Antibody Fv variants against a T9SS type A sorting domain-containing protein

The starting design is an antibody Fv that sits across several strands and loops of a T9SS type A sorting domain-containing protein from the FCB group of bacteria. The target sequence may cover only one domain.

Target: MESYAGLTENDLSKITTVPNPFVVSSRFEVGAYGLEKTIQFHFLPPKCTIRIFNISGDLIQTIEHTNETSIDTWNLQSYNGQEVAFGVYFYHVDAQGIGEHIGKMAIIK

Starting design: VH: QVQLKQSDAELVKPGASVKISCKASGYTSDHSLDHWVKQKPEQGLDWIGYIVAAVDLTKYNEKFKDKVTLTADKSSSTASMHLNSLTSEDSAVYFCKRKHKGIDYWGQGTTLTVSS VL: DILMTQSHKFMSTSVGDRVSITCKASQDIRKFLAWYQQKPGRSPKVLIYSASNRNTGVPDRFTGSGSGTDFTLTISNVQSEDLTDYFCQQDVNDPLTFGVGTKLELK

In silico complex, binder last:
């Protein structure tokens, strides 16, 4: 699966999350003006599957990235719509034709 | 090309332990999820768990948590599954699997027979 | 646990026919469903991932459809080598779970 510049597995190492760490401020700062409680993935290949795991290895959420862009988001919710706990999370990127990547991110208060 | 080669069939006695290995060749990556699956003839497939070697991340299906330990060796591209305190209920074919560049690879399976 | 139900354990068909195998999830799994084929004594082979995407090398006669809780694997123009076992798997939530399978048999 090639896009733009013929991405390779080494290009997946550029994938990062913003913000990292994600700092959960008080609710008055976040919720008052519609600020999004999201983490952005940057430098994504055009199509991939993102799987988010907590430090215990639990699969928290799966995001199918198919919109041919380099950015996608996570709303900090599990598959069942529950807000996730504070802690370290792993994200795994599976990109057909390109390779795989795993990285870390943190949610703290 | 990419192949997953599992260790040979095992015949063991109840109470023993066994190690089933799964070696990747044709490509090495420690970022893949190495899944393990149990298959008994009449009971279908059970997902055992996975390991990601790069970060030593593991997850176990709760029903196997006390039975199984997963390990991985990045330098040899080998994932291993250790089964302890074997009983006849552990007799099954065990598979490793991983996805690489969108292609789903399965090992050939390892038959474990626990017989008194 | 998400229960994956395949309502027919056995289905009879003939070479050249069109057959549809169903799989139902006990809760919404969006499109995170895979279909596997397994021949006797062999390891499973993925046919369809993400409900409808044909895996590399899988013949066009295999088609996956559905989302949410109801999924179908359709085999058009059944060939003799297709007379084997098929099962679905969800990979949206732990533990990952499989259907018990549907065996296609010669009518």
């Amino acid at each position: 699966m090639e896009s733009y510049a013929g991405l390779t597995e080494n290009d997946l190492s550029k994938i990062t999350t913003v913000p990292n760490p994600f700092v959960v401020s008080s609710r008055f700062e976040v919720g008052a003006y519609g600020l999004e409680k999201t983490i952005q993935f940057h430098f994504l290949p055009p199509k991939c599957t993102i799987r988010i795991f907590n430090i215990s290895g639990d699969l928290i959420q799966t995001i199918e990235h198919t919109n041919e862009t380099s950015i996608d988001t996570w709303n900090l919710q599990s598959y069942n719509g529950q807000e996730v706990a504070f802690g370290v999370y792993f994200y795994h990127v599976d990109a057909q034709g390109i390779g795989e990547h795993i990285g870390k991110m943190a949610i703290i208060k | 090309q990419v192949q997953l080669k599992q260790s040979d069939a095992e015949l063991v006695k109840p109470g023993a332990s066994v190690k089933i290995s799964c070696k990747a060749s044709g490509y090495t990556s420690d970022h893949s999820l190495d899944h393990w699956v149990k298959q008994k003839p009449e009971q279908g497939l059970d997902w055992i768990g996975y390991i990601v070697a790069a970060v030593d991340l593991t997850k176990y299906n709760e029903k196997f948590k006390d039975k199984v330990t997963l390990t991985a060796d990045k330098s040899s591209s080998t994932a291993s599954m250790h089964l302890n305190s074997l009983t006849s209920e552990d007799s099954a074919v065990y598979f490793c699997k991983r996805k690489h560049k969108g292609i789903d690879y399965w090992g050939q399976g390892t038959t474990l027979t626990v017989s008194s | 646990d998400i229960l994956m139900t395949q309502s027919h354990k056995f289905m009879s068909t003939s070479v050249g026919d069109r057959v549809s195998i169903t799989c139902k999830a006990s809760q919404d799994i969006r499109k995170f469903l895979a279909w596997y084929q397994q021949k006797p004594g062999r390891s499973p082979k993925v046919l369809i991932y993400s409900a409808s995407n044909r895996n590399t090398g899988v013949p066009d006669r295999f088609t996956g459809s559905g989302s949410g809780t109801d999924f179908t694997l359709t085999i058009s123009n059944v060939q003799s080598e297709d007379l084997t076992d098929y099962f679905c798997q969800q990979d949206v939530n732990d533990p990952l779970t499989f259907g018990v399978g549907t065996k296609l048999e010669l009518k």

All structures and effects described here come from prediction, and none is measured. Binder residues are marked HC (heavy chain) or LC (light chain), and unmarked residues belong to the target. Numbering runs sequentially along each chain.

HC CDR-H1 and CDR-H2 cover the strand residues Phe53, Phe90, His92 and Ile102 and reach the loop at Gly57 and Asp58. HC CDR-H3 lies along Gly97 to Glu100. The LC meets Arg51, Leu59, Gln61, Thr62, Glu64, Tyr79 and Gln96. Each variant is built on the running best and compared with it.

1. LC Arg30Trp changes a CDR-L1 residue that hydrogen-bonds to Gln61 and the backbone of Thr62. With this substitution, the predicted hold on the target loosens sharply. No reliable pose emerges, so the new contacts are unknown. A rigid indole probably cannot replace the reach and multiple donors of arginine at this polar site. The starting design remains the running best.

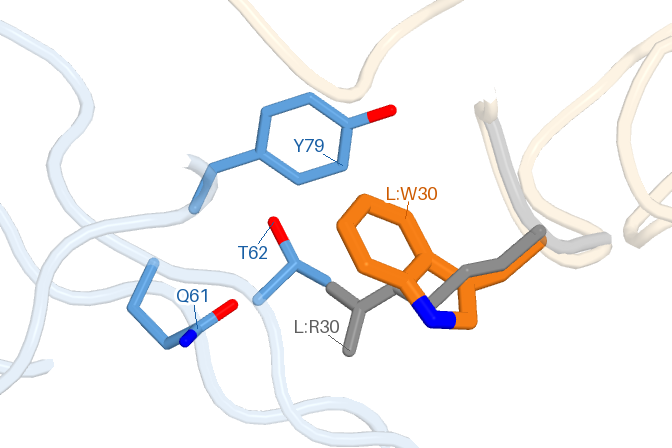
LC Arg30Trp, overlaid on the earlier design's pose near Gln61, Thr62 and Tyr79, with the old side chain gray, the new one orange and target residues blue. Each close-up shows one of several predicted models, with close polar atoms joined by dashes; the text follows the consensus of the predictions, so the two can differ.

2. HC His31Lys/Val52Phe alters CDR-H1 and CDR-H2. HC His31 rests against Glu100, His101 and Ile102 and bonds to His92 through its backbone, while HC Val52 only grazes Ile102. The pair likely favors complex formation. HC Lys31 keeps the backbone bond and adds a salt bridge to Glu9 on a helix, and HC Phe52 lies against Phe53, His92 and Ile102. Some neighboring contacts lapse, including the bond from HC His100 to Glu100. Either the charge pairing or the added nonpolar contact could account for the gain, and both substitutions are carried forward.

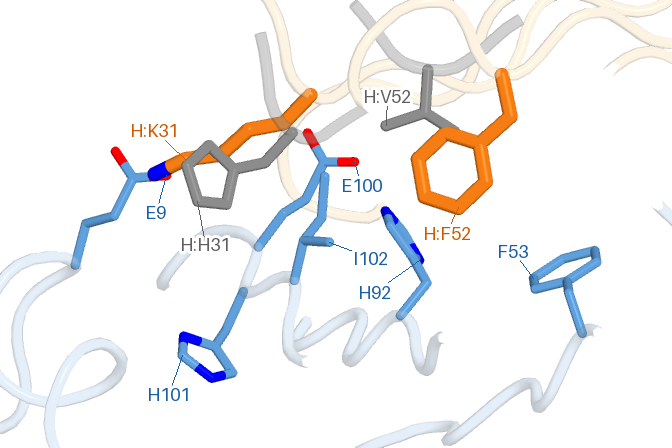
HC His31Lys/Val52Phe with Glu9, Phe53, His92, Glu100, His101 and Ile102.

3. LC Asp94Arg reverses a charge in CDR-L3, where the aspartate bonds to the Leu59 backbone but sits near the equally negative Asp58. Checked in silico, it looks like a wash. LC Arg94 touches Leu59 and lies close to Arg51, so it may simply trade one repulsion for another. The running best stands.

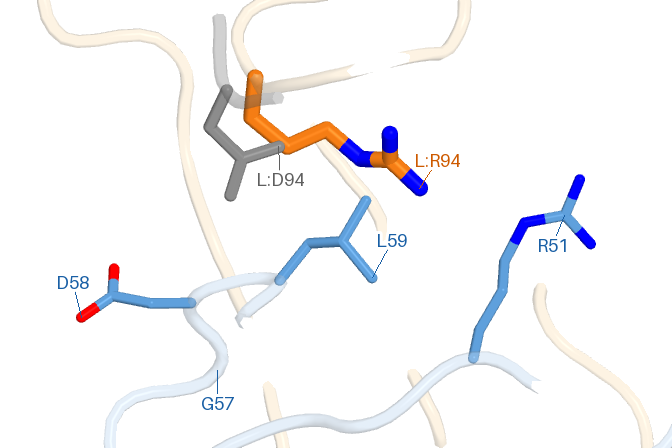
LC Asp94Arg with Arg51, Gly57, Asp58 and Leu59.

4. LC Asp94Phe replaces the same aspartate, beside Asp58 and the Leu59 backbone, with an aromatic ring. The modelled hold on the target tightens greatly. LC Phe94 settles against Phe53 and Leu59, while HC Ser29 and HC Ser32 gain hydrogen bonds to Glu100 and HC Leu57 regains Phe53. With target charges of both signs nearby, a neutral ring plausibly suits this site because it covers nonpolar surface and repels neither. This variant becomes the running best.

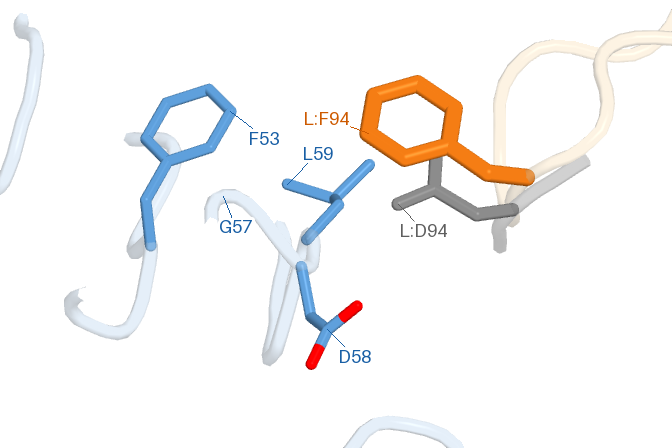
LC Asp94Phe with Phe53, Gly57, Asp58 and Leu59.

5. HC Leu57Val/LC Asp91Glu shortens a CDR-H2 residue that touches Phe53, Ile55, Gly57 and Phe90, and lengthens a CDR-L3 residue that forms a salt bridge with Arg51. The pair likely disfavors complex formation. HC Val57 reaches only Phe90, LC Glu91 loses the salt bridge and just brushes Leu59, and HC Phe52 swaps Phe53 for Phe90. Side-chain length may matter at both sites, though their effects cannot be separated. Neither substitution is kept.

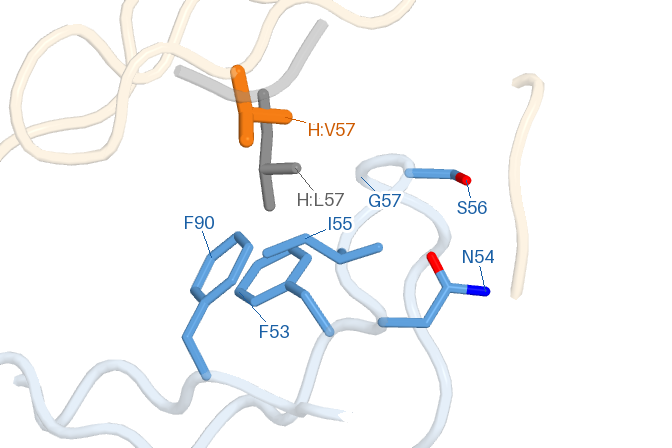
HC Leu57Val with Phe53, Asn54, Ile55, Ser56, Gly57 and Phe90.

6. HC Tyr27Phe/Phe52Tyr removes a hydroxyl from a CDR-H1 residue with no lasting target contact and adds one to the ring that meets Phe53, His92 and Ile102. In silico, this looks like a major downgrade. HC Phe27 still makes no steady contact, and HC Tyr52 loses Phe53. HC Lys31 gives up its bonds to Glu9 and His92, and HC Ser29 its bond to Glu100. The new hydroxyl may fit poorly, or the other substitution may reshape CDR-H1. The running best is unchanged.

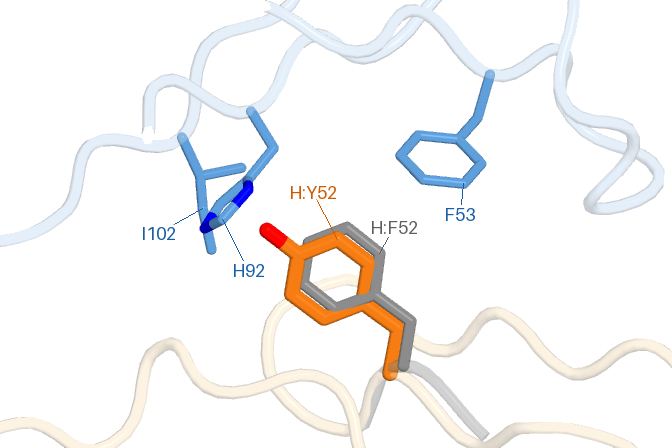
HC Phe52Tyr with Phe53, His92 and Ile102.

7. HC Lys31Ser/Ser32Tyr changes adjacent CDR-H1 residues. The lysine pairs with Glu9 and contacts His92, Glu100 and Ile102, and the serine hydrogen-bonds to Glu100. With both substitutions, the predicted hold loosens markedly. HC Ser31 retains the other contacts but not the salt bridge, and HC Tyr32 finds no steady partner. HC Ser29 loses its bond to Glu100, although the HC Lys101 backbone gains one. The missing charge, the bulky ring or both may be responsible, and the variant is dropped.

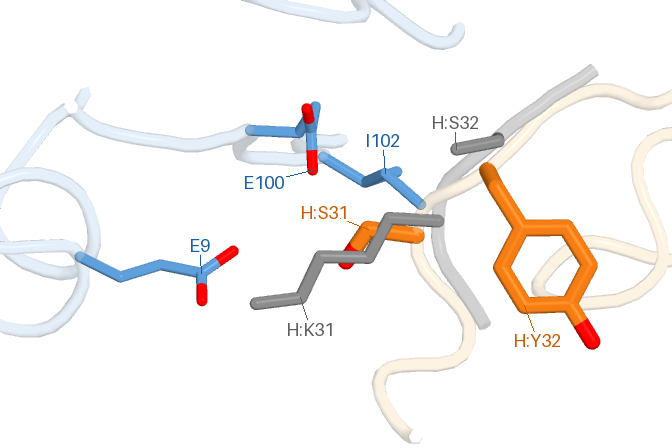
HC Lys31Ser/Ser32Tyr with Glu9, Glu100 and Ile102.

8. HC Ser32Asp/Phe52Ile replaces the serine bonded to Glu100 and the ring lying against Phe53, His92 and Ile102. The pair likely favors complex formation. HC Asp32 sits near the like charge of Glu100, and HC Ile52 makes only glancing contact with Ile102. The HC Lys101 backbone gains a bond to Glu100 as HC Ser29 loses one. These contacts do not explain the improvement. Both substitutions enter the running best.

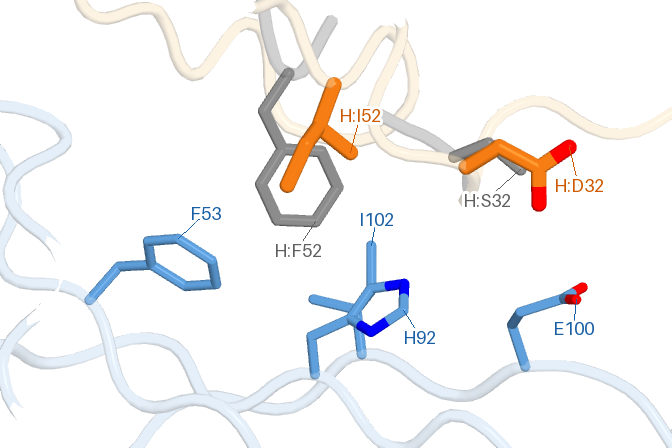
HC Ser32Asp/Phe52Ile with Phe53, His92, Glu100 and Ile102.

9. HC Leu33His/LC Phe32Tyr changes a CDR-H1 residue against Phe53 and His92 and a CDR-L1 residue against Thr62 and Glu64. Checked in silico, it looks like a steep downgrade. Both new residues keep those partners, LC Tyr32 adds a bond to the Thr62 backbone, and HC Lys99 picks up Asp94. No lost contact accounts for the result, but burying a polar imidazole against Phe53 could be costly. The pair is not carried forward.

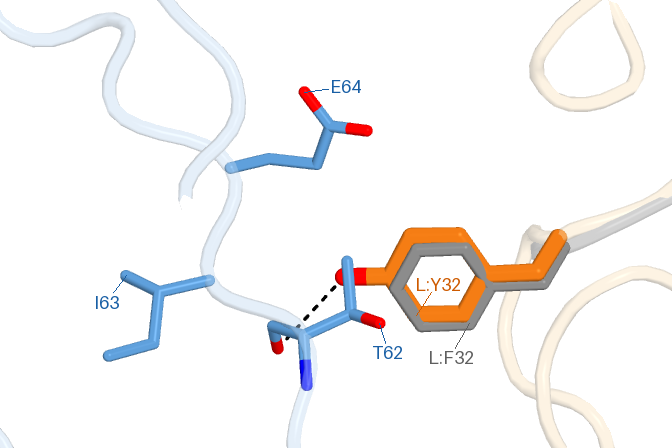
LC Phe32Tyr with Thr62, Ile63 and Glu64.

10. HC Val55Ile adds a carbon to a CDR-H2 side chain that rests on Phe90. The computed hold on the target is about the same. HC Ile55 touches Ile102 as well as Phe90, which suggests that there is room here but little to gain by filling it. The running best keeps valine.

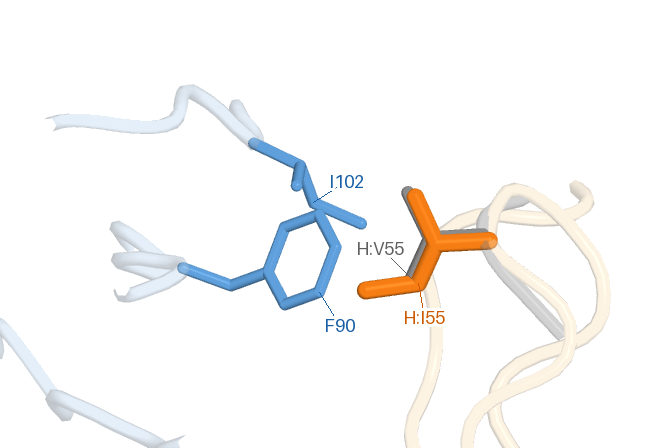
HC Val55Ile with Phe90 and Ile102.

11. HC Val55Pro/Leu57Val alters two CDR-H2 residues that share Phe90, with the leucine also touching Phe53, Ile55 and Gly57. The pair is predicted to disfavor complex formation strongly, and the Fv cannot be placed with confidence. HC Val57 still allows a pose in variant 5, so the proline may distort the loop and compound the loss of reach. Neither substitution is kept.

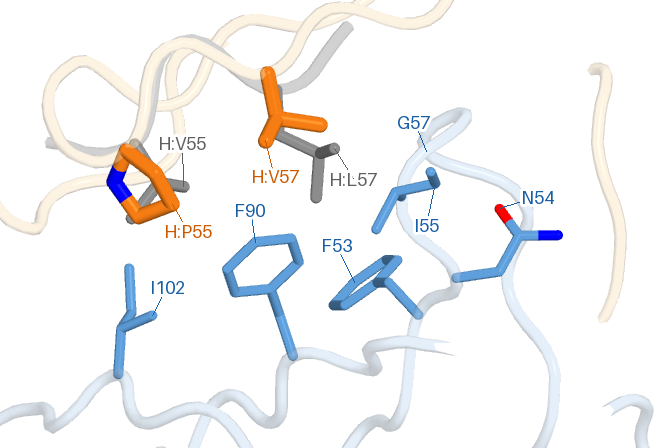
HC Val55Pro/Leu57Val with Phe53, Asn54, Ile55, Gly57, Phe90 and Ile102.

12. HC Lys101Pro changes the CDR-H3 residue that lies along Gly97, Ile98 and Gly99 and bonds through its backbone to Gly97 and Glu100. In silico, it looks like a severe downgrade, with no dependable pose. Proline lacks an amide hydrogen and restricts the backbone, so it probably disrupts this pairing. The running best stands.

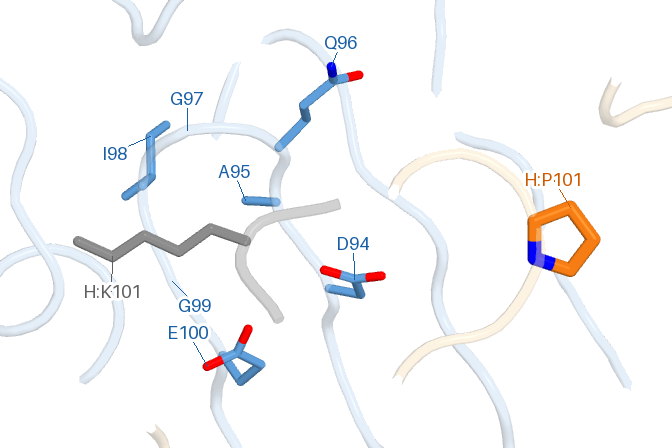
HC Lys101Pro, overlaid on the earlier design's pose, with target residues Asp94 through Glu100.

13. HC Leu57Phe/Lys101Arg enlarges both the leucine touching Phe53, Ile55, Gly57 and Phe90 and the lysine running along Gly97 to Glu100. The predicted hold loosens considerably. HC Phe57 contacts only Phe90, whereas HC Arg101 keeps both backbone bonds and adds a salt bridge to Glu9, with less packing at Gly97. Poor fit of the ring is the likelier cause, though it is not tested alone. The variant is dropped.

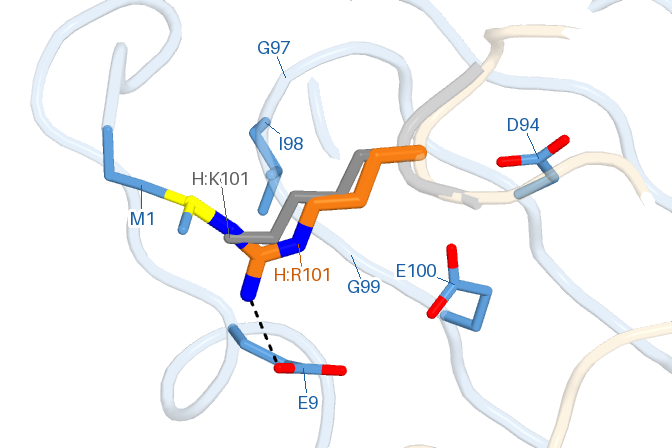
HC Lys101Arg with Met1, Glu9, Asp94, Gly97, Ile98, Gly99 and Glu100.

14. HC Thr58Leu/LC Phe32Tyr changes a CDR-H2 residue that skims Ser56 and Gly57, along with the ring against Thr62 and Glu64. The pair likely leaves complex formation unaffected. HC Leu58 stays marginal, and LC Tyr32 again adds a bond to the Thr62 backbone. Unless the effects cancel, the tyrosine is tolerated, which points to HC Leu33His as the main cost in variant 9. The running best is unchanged.

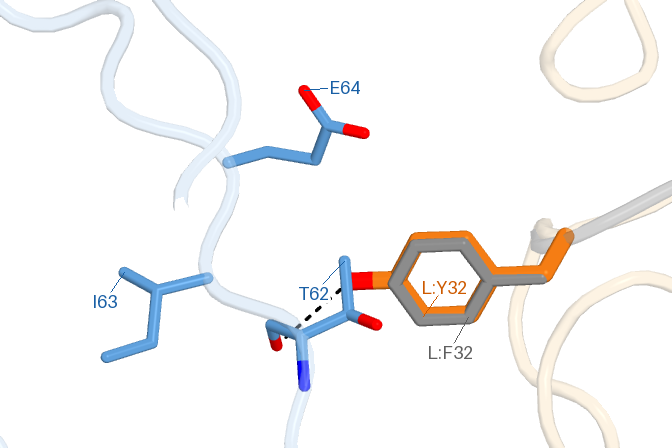
LC Phe32Tyr with Thr62, Ile63 and Glu64.

15. HC Lys31Thr/Tyr50Leu replaces the lysine paired with Glu9 and a CDR-H2 tyrosine that covers Phe53 and Gly57 and bonds to the Gly57 backbone. Checked in silico, it looks like a downgrade. HC Thr31 bonds to His92 and Glu100 but loses Glu9, and HC Leu50 retains only Phe53. New packing by HC Leu33, HC Ile52 and HC Val55 apparently fails to offset the lost polar contacts. Neither substitution is kept.

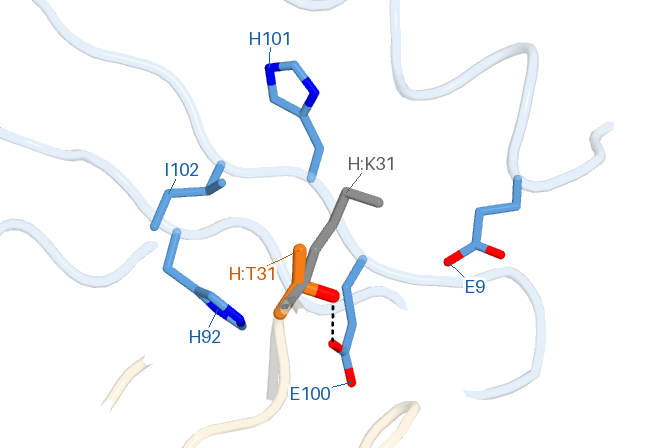
HC Lys31Thr with Glu9, His92, Glu100, His101 and Ile102.

The best design overall is variant 8, which differs from the start by HC His31Lys/Ser32Asp/Val52Ile and LC Asp94Phe. It is predicted to bind far better than the starting design, and its modelled interface is confident.

Final design: VH: QVQLKQSDAELVKPGASVKISCKASGYTSDKDLDHWVKQKPEQGLDWIGYIIAAVDLTKYNEKFKDKVTLTADKSSSTASMHLNSLTSEDSAVYFCKRKHKGIDYWGQGTTLTVSS VL: DILMTQSHKFMSTSVGDRVSITCKASQDIRKFLAWYQQKPGRSPKVLIYSASNRNTGVPDRFTGSGSGTDFTLTISNVQSEDLTDYFCQQDVNFPLTFGVGTKLELK

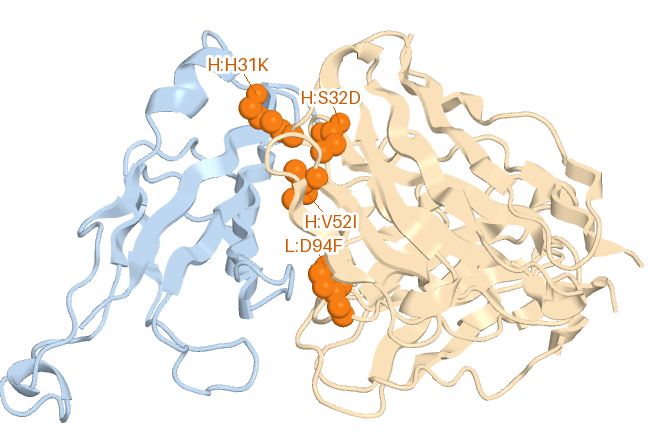
The whole final complex, with the target pale blue, the binder pale orange and the side chains that differ from the start as orange spheres.

The predictions favor nonpolar cover over Phe53, Leu59 and Phe90. The clearest gain comes from a neutral aromatic ring at LC 94, where neither charge does as well. Leucine is favored at HC 33 and HC 57, though that evidence comes from paired substitutions, and HC 55 accepts valine or isoleucine.

Around this patch, the predictions favor arginine at LC 30 for Gln61 and Thr62, and a backbone at HC 101 that can bond to Gly97 and Glu100. Paired variants also support lysine at HC 31 for Glu9 and tyrosine at HC 50 for Gly57. HC Asp32 and HC Ile52 help as a pair, for reasons that remain unclear.

The substitutions to avoid on this evidence are tryptophan at LC 30 and proline at HC 101, and probably proline at HC 55, histidine at HC 33, and valine or phenylalanine at HC 57. An added hydrogen bond or salt bridge does not by itself signal better predicted binding.